Mutating a nanobody against a TetR family regulator

The target was a TetR family transcriptional regulator from Oceanospirillales: MPEDKKSLNRPDGRQPIKYRGRKARRSGSEQRRRTILEAALRVAIREGVRGIRHRAVAREANVPLSATTYYFKDINDLIIDTFTLFVEQTISEVNRFWVESGEQIEQLYSQLDDALDSRRIFAANMTDLAQAFVALQVNSQRERLLAEQALHQEALRSASLRDLVLGYRHDLLAELVGFYQRLGTSDPELDASLTNAVLIDCEYQCLLHGDDWEQQVPVRAILHRHFLQTLGLVD

The starting nanobody, numbered sequentially rather than by an antibody scheme, was: QVQLVESGGGLVQAGGSLRLSCAASGSISSFNIMGWYRQAPGKQRELVAAIVGESFIMYADSVKGRFTLSRDNAKNTVYLQMNSLKPEDTAVYYCNVLSKGSYWGQGTQVTVSS

Co-folded model of the target and the binder:
């Protein structure tokens, strides 16, 4: 039996990603459905949620309008599935970043002990990692950061998108929670939430300053202060 | 301090190839990012390709399959092999290194004629 390697169901305890549009039963139809969603995502990144309309998406996907209405009769299903695709792709990219950083992260832990100098070195290295993450997001993922802001704003008004965002935030924080659990802080989930808040604010400040962000936003200083405080090294 | 030495660029006909290189020296952390950005006249600077650490590579969608980023870790040098060039690839290409601070090259012009 060929395995269904395209299945979104996860047996590892995570909730499966659920899509609202018509399911495709054939590989060619699934490819067309995916092409329509990927086009809708490009429209959402460029123009926000209000740009997602059947005709605009059909033009972007280079498919007949009837194809978009066949798979997504209700425009709300297209919108929800578009942001579901965004979440799936973003979680995948973030997880890949952490996997590829894994050997360096293991090196950080192997050298950590209770000495103040050891903890200061650890904080500096975590600052380097976080700074790299912020810079990568701002310099290469600017439109996706803007689409994420649009998703968060729309989720305040849509119960379906609210549930998507709550799951998304839980999944994004999972590596940070694991990091703080292993570090042995007294409240790993709160510490992860604080780090996430600092990262989000750094990204937002950088977006506001545009191309001038490196001169105007003290990203490294903010992150370093945060990590020193988390390790109890700042009075 | 990080110092950058860029090379490559120039004029090429559509369908042609160019290879850019950027050598970085100085204090470079293990969680560095090295890569290439480009800016066409009247447009915002955009990522072309970047490598995080030793192996995580990102490409702009517009260059996937045509451009290849590689890194020589011993020399802290990245190479951008640009194949199947299109007039739309015409831009100033900038090397960037993020390692505690952010460092940019002077830029090199790539011009693709039709």
């Amino acid at each position: 039996m060929p395995e269904d390697k395209k299945s979104l169901n996860r047996p590892d305890g995570r909730q499966p990603i659920k899509y609202r549009g018509r399911k495709a039963r054939r590989s060619g139809s699934e490819q067309r459905r995916r092409t329509i969603l990927e086009a809708a995502l490009r429209v959402a990144i460029r123009e926000g949620v209000r740009g997602i309309r059947h005709r605009a998406v059909a033009r972007e996907a280079n498919v007949p309008l009837s194809a978009t209405t066949y798979y997504f009769k209700d425009i709300n299903d297209l919108i929800i599935d578009t942001f579901t695709l965004f979440v799936e792709q973003t979680i995948s990219e973030v997880n890949r970043f952490w996997v590829e950083s894994g050997e360096q992260i293991e090196q950080l832990y192997s050298q950590l002990d209770d000495a103040l100098d050891s903890r200061r070195i650890f904080a500096a290295n975590m600052t380097d990692l976080a700074q790299a993450f912020v810079a990568l997001q701002v310099n290469s993922q600017r439109e996706r950061l803007l689409a994420e802001q649009a998703l968060h704003q729309e989720a305040l008004r849509s119960a379906s998108l609210r549930d998507l965002v709550l799951g998304y935030r839980h999944d994004l924080l999972a590596e940070l929670v694991g990091f703080y659990q292993r570090l042995g802080t007294s409240d790993p989930e709160l510490d992860a939430s604080l780090t996430n808040a600092v990262l989000i604010d750094c990204e937002y400040q950088c977006l506001l300053h545009g191309d001038d962000w490196e001169q105007q936003v003290p990203v490294r200083a903010i992150l370093h202060r945060h990590f020193l405080q988390t390790l109890g090294l700042v009075d | 301090q990080v110092q950058l030495v860029e090379s490559g660029g120039g004029l090429v006909q559509a369908g042609g190839s160019l290879r850019l290189s950027c050598a970085a020296s100085g204090s470079i952390s293990s969680f560095n990012i090295m890569g290439w950005y480009r800016q066409a006249p009247g447009k915002q600077r955009e990522l072309v390709a970047a490598i995080v650490g030793e192996s995580f590579i990102m490409y702009a969608d517009s260059v996937k399959g045509r451009f290849t980023l590689s890194r020589d870790n011993a020399k802290n040098t990245v190479y951008l092999q640009m194949n199947s060039l299109k007039p739309e690839d015409t831009a100033v290409y900038y090397c960037n290194v993020l390692s505690k601070g952010s460092y940019w090259g002077q830029g090199t012009q790539v011009t693709v004629s039709s």

Every structure and effect described here was predicted by a model, and none was checked by experiment.

The first mutant was M58E, in CDR2, where the binder's Met58 rested against target Leu136. It was predicted to bind far more tightly and became the running best. Glu58 kept that contact and formed a salt bridge with target Arg96, despite the nearby like charge of Glu93. Elsewhere, the binder gained two backbone hydrogen bonds to target Gln104 and packing against Ile105, so the benefit may have reflected a wider settling of the interface more than the charge itself.

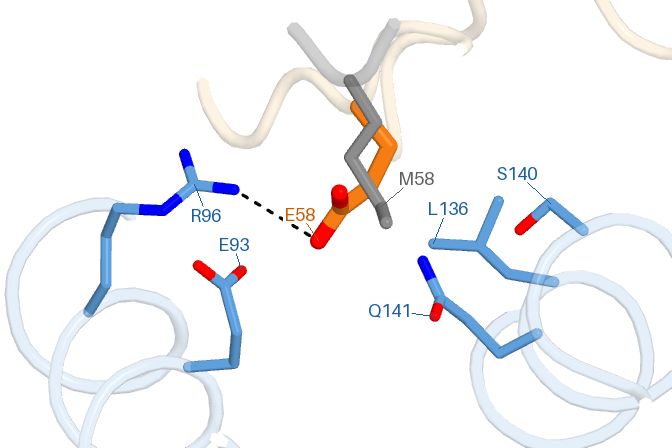
M58E, with the old side chain gray, the new one orange, and target Glu93, Arg96 and Leu136 blue. Here and below, any dashes link polar atoms that lie close in one sampled model; the text follows the consensus of the predictions, so the two can differ.

Next came S55K/G101R. Ser55, in CDR2, hydrogen-bonded to the backbone of target Glu100, while Gly101, in CDR3, had no lasting contact. The pair was predicted to be beneficial and was carried forward. Lys55 lay along Glu100 and formed a salt bridge with target Glu103, whereas Arg101 found no steady partner. A lysine plausibly suited this acidic patch, but neither mutation was tested alone.

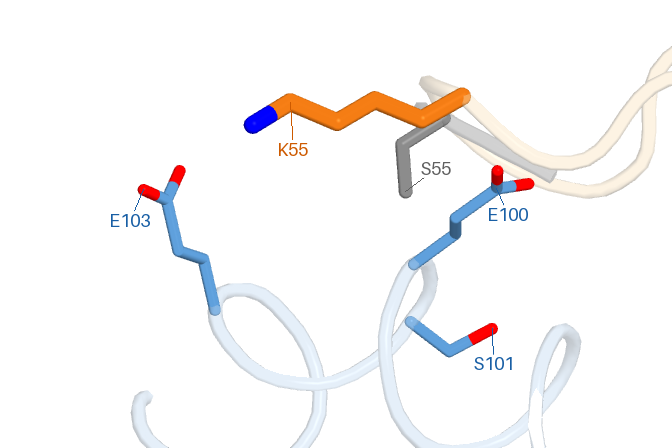
S55K beside target Glu100, Ser101 and Glu103.

S102T changed a CDR3 serine that hydrogen-bonded to target Glu214. The prediction was neutral, and serine stayed. Threonine made the same bond, suggesting that either hydroxyl would serve.

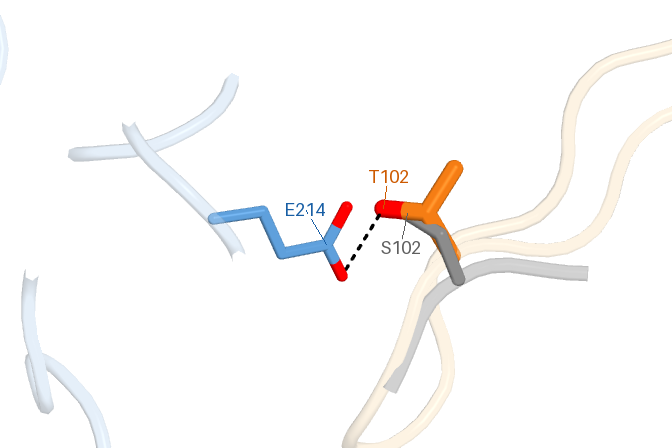
S102T beside target Glu214.

L98E put a charge in place of a CDR3 leucine that leaned on target Gln131. This mutant was predicted to bind far more weakly and was dropped. The model could not place it reliably, leaving no new contacts to read. Perhaps a carboxylate was too costly to pull out of water here.

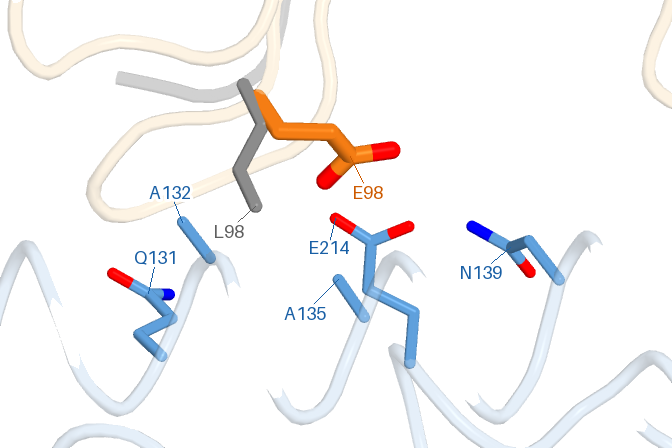
L98E overlaid on the earlier design's pose, near target Gln131, Ala132 and Ala135.

Back in CDR2, F56L replaced a ring that sat against target Arg96, Phe97 and Leu136. It was predicted to be strongly deleterious, so Phe56 remained. Leucine touched Arg96, Phe97 and Glu100 but left Leu136, which the binder's Val52 picked up. The binder also lost Glu54's contacts with target Gln104 and Tyr37's packing against Asn139. The broad aromatic ring probably helped seat the whole loop.

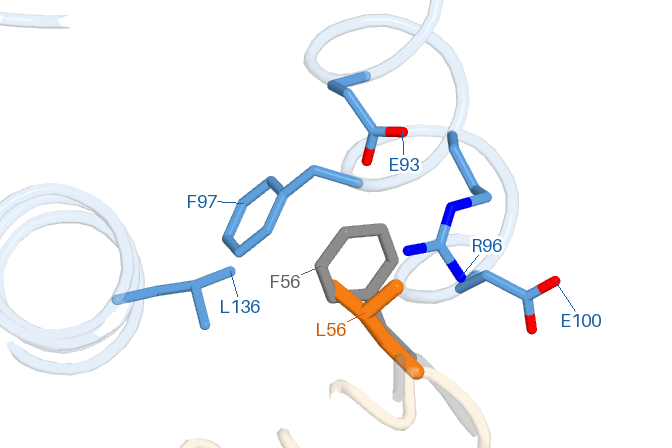
F56L among target Arg96, Phe97, Glu100 and Leu136.

F31I/L98R altered two loops. Phe31, in CDR1, nestled among target Gln104, Ile105, Leu108, Asp128 and Leu129, and the binder's Leu98 met target Gln131. Much weaker binding was predicted, and both mutations were discarded. No dependable binding arrangement emerged. The missing ring, the new charge or both could have been responsible.

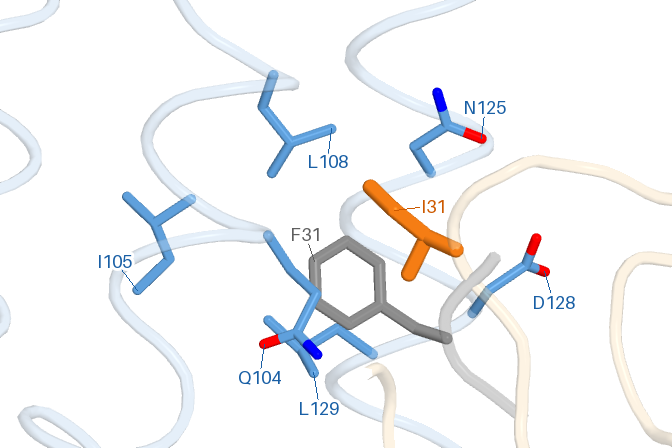
F31I among target Gln104, Ile105, Leu108 and Leu129.

F31L/S102T combined another replacement of that ring with threonine at the serine bonded to target Glu214. The mutant was predicted to bind more weakly and was set aside. Leu31 lost target Ile105 and Asp128 and gained Asn125, while the binder's Ser29 bonded to Asp128. Thr102 kept the bond to Glu214 and packed against it. Since S102T alone had been neutral, losing the ring was the likelier cause.

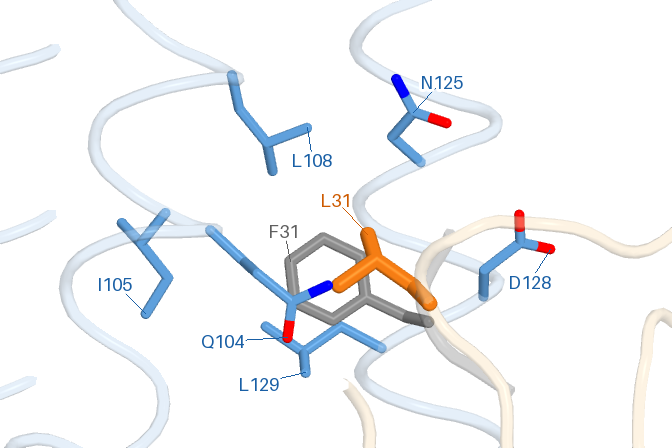
F31L among target Gln104, Leu108, Asn125 and Leu129.

E58I exchanged the glutamate that paired with target Arg96 and touched Leu136 for a hydrophobic residue. Predicted binding hardly moved, and Glu58 stayed. Isoleucine retained only Leu136, and the binder lost Tyr37's hydrogen bond to target Asn139 and Lys55's packing against Glu100. The salt bridge thus seemed dispensable, perhaps because repulsion from target Glu93 offset it.

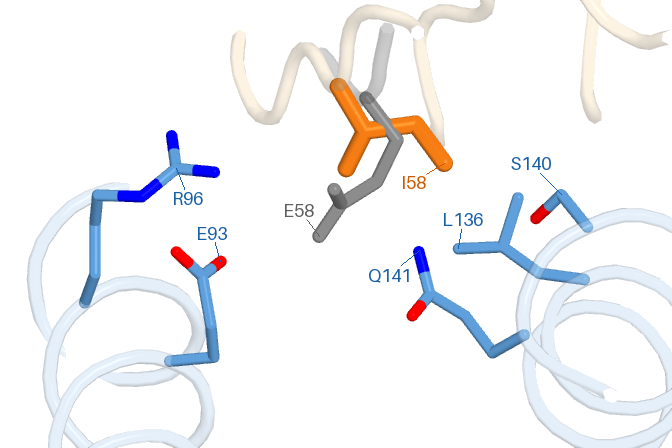
E58I near target Glu93, Arg96 and Leu136.

L98Q offered an uncharged amide where leucine met target Gln131. This was predicted to be neutral, so the running best kept leucine. Gln98 still lay against Gln131, while contacts elsewhere were both gained and lost. The position apparently tolerated polarity better than a full charge.

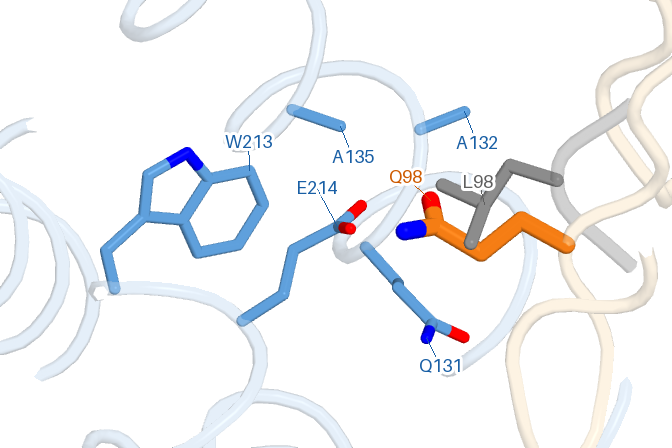
L98Q near target Gln131, Ala132 and Ala135.

G53S added a side chain to a CDR2 glycine that only grazed target Gln104. The mutation was predicted to be deleterious and was not kept. Serine merely brushed target Glu100 and Gln104, and the binder's Glu58 gained a hydrogen bond to Gln141. These contacts did not explain the loss, though the loop may have needed glycine's backbone freedom.

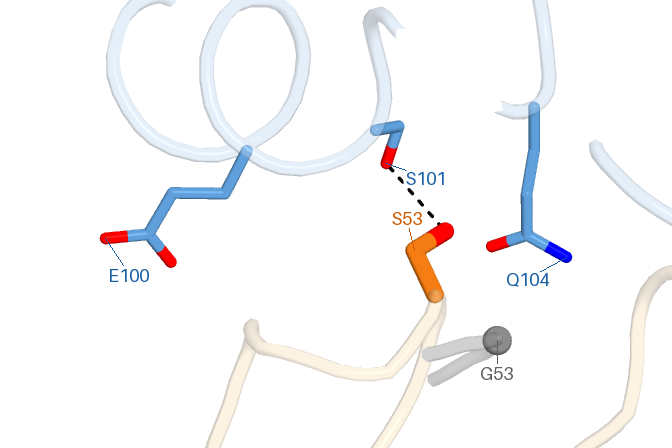
G53S beside target Glu100, Ser101 and Gln104.

E58N returned to the glutamate lying against target Arg96 and Leu136. It was predicted to bind about as tightly, leaving the running best unchanged. Asparagine hydrogen-bonded to Arg96 and still touched Leu136, again suggesting that the charge was optional.

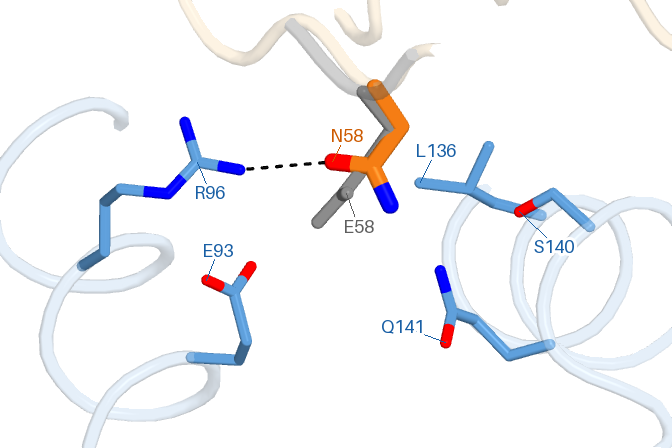
E58N near target Glu93, Arg96 and Leu136.

V52L lengthened a CDR2 valine that scarcely reached target Phe97, Ala132 and Leu136. Tighter binding was predicted, and this mutant became the running best. Leu52 packed against target Phe97 and Leu129, probably filling hydrophobic space that valine had left open. In CDR1, Ser30 traded a hydrogen bond with target Gln104 for one with Gln107, and the binder's Asn32 gained one to Asp128.

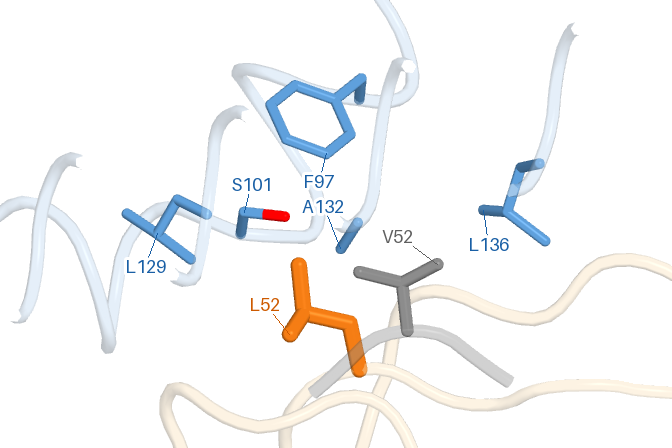
V52L among target Phe97, Leu129, Ala132 and Leu136.

E58M then restored the original methionine in place of the glutamate that contacted target Arg96 and Leu136. The reversal was predicted to be neutral, and Glu58 was retained. Methionine touched target Leu136 and Gln141, with no salt bridge. The contacts did not explain why the large early gain was not undone, although the intervening mutations may have steadied the interface.

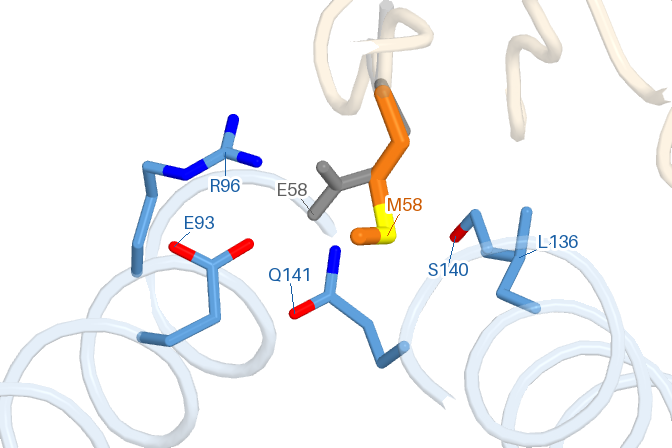
E58M near target Arg96, Leu136 and Gln141.

K100G removed a CDR3 side chain that made only glancing contact with target Arg220. Predicted binding was essentially unchanged, so lysine stayed. The backbone of Gly100 hydrogen-bonded to target Gln131 as neighboring Ser99 lost its own bond there, one of several exchanges that may have canceled out.

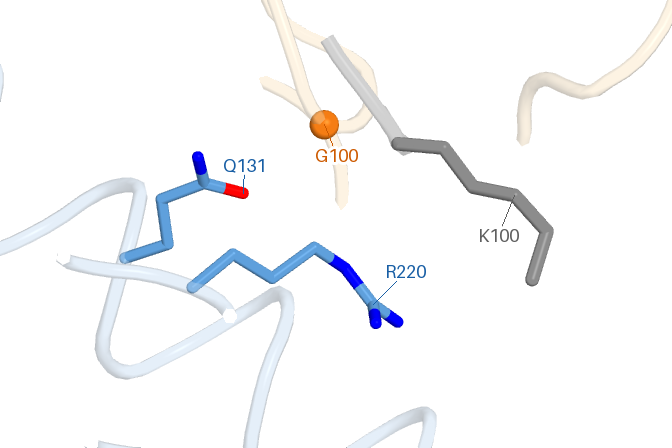
K100G near target Gln131 and Arg220.

S102N placed an amide where the binder's serine bonded to target Glu214. It too was predicted to be neutral and was not adopted. Asparagine hardly reached Glu214, so that hydrogen bond probably contributed little.

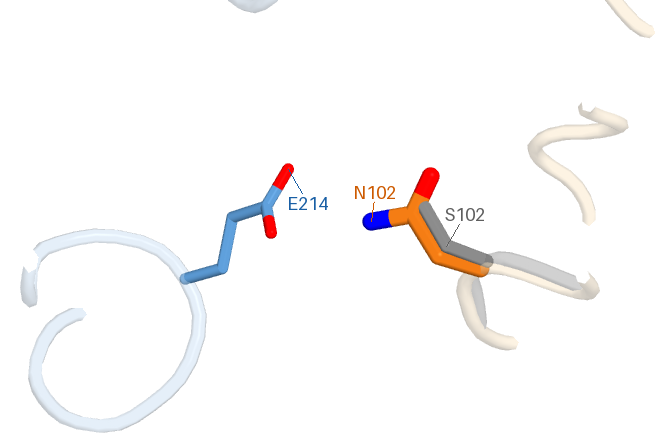
S102N beside target Glu214.

The best design overall carried V52L/S55K/M58E/G101R and was predicted, with a confidently modelled interface, to bind far more tightly than the start: QVQLVESGGGLVQAGGSLRLSCAASGSISSFNIMGWYRQAPGKQRELVAAILGEKFIEYADSVKGRFTLSRDNAKNTVYLQMNSLKPEDTAVYYCNVLSKRSYWGQGTQVTVSS

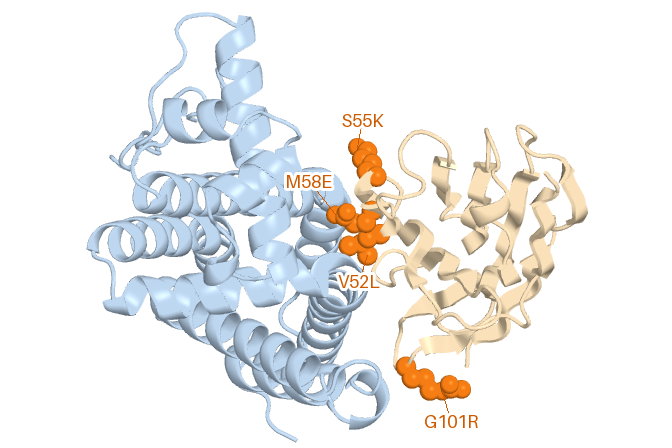
The final complex, with the target pale blue, the binder pale orange and the mutated side chains as orange spheres.

So what did this target want from a binder? The predictions favored two aromatic anchors, Phe31 against target Gln104, Leu108 and Leu129, and Phe56 against target Arg96, Phe97 and Leu136. They also favored leucine at binder position 52, reaching the hydrophobic surface between those patches. Lysine at 55, facing target Glu100 and Glu103, looked useful, though it was only tested with Arg101.

At binder position 58, glutamate brought a large early gain, but isoleucine, asparagine and methionine later served as well, all touching target Leu136. Binder positions 100 and 102 tolerated the mutations tried there alone, and 98 accepted leucine or glutamine. The predictions argued against trading either aromatic ring for a smaller aliphatic group, replacing Gly53 with serine, or putting glutamate, and possibly any charge, at position 98.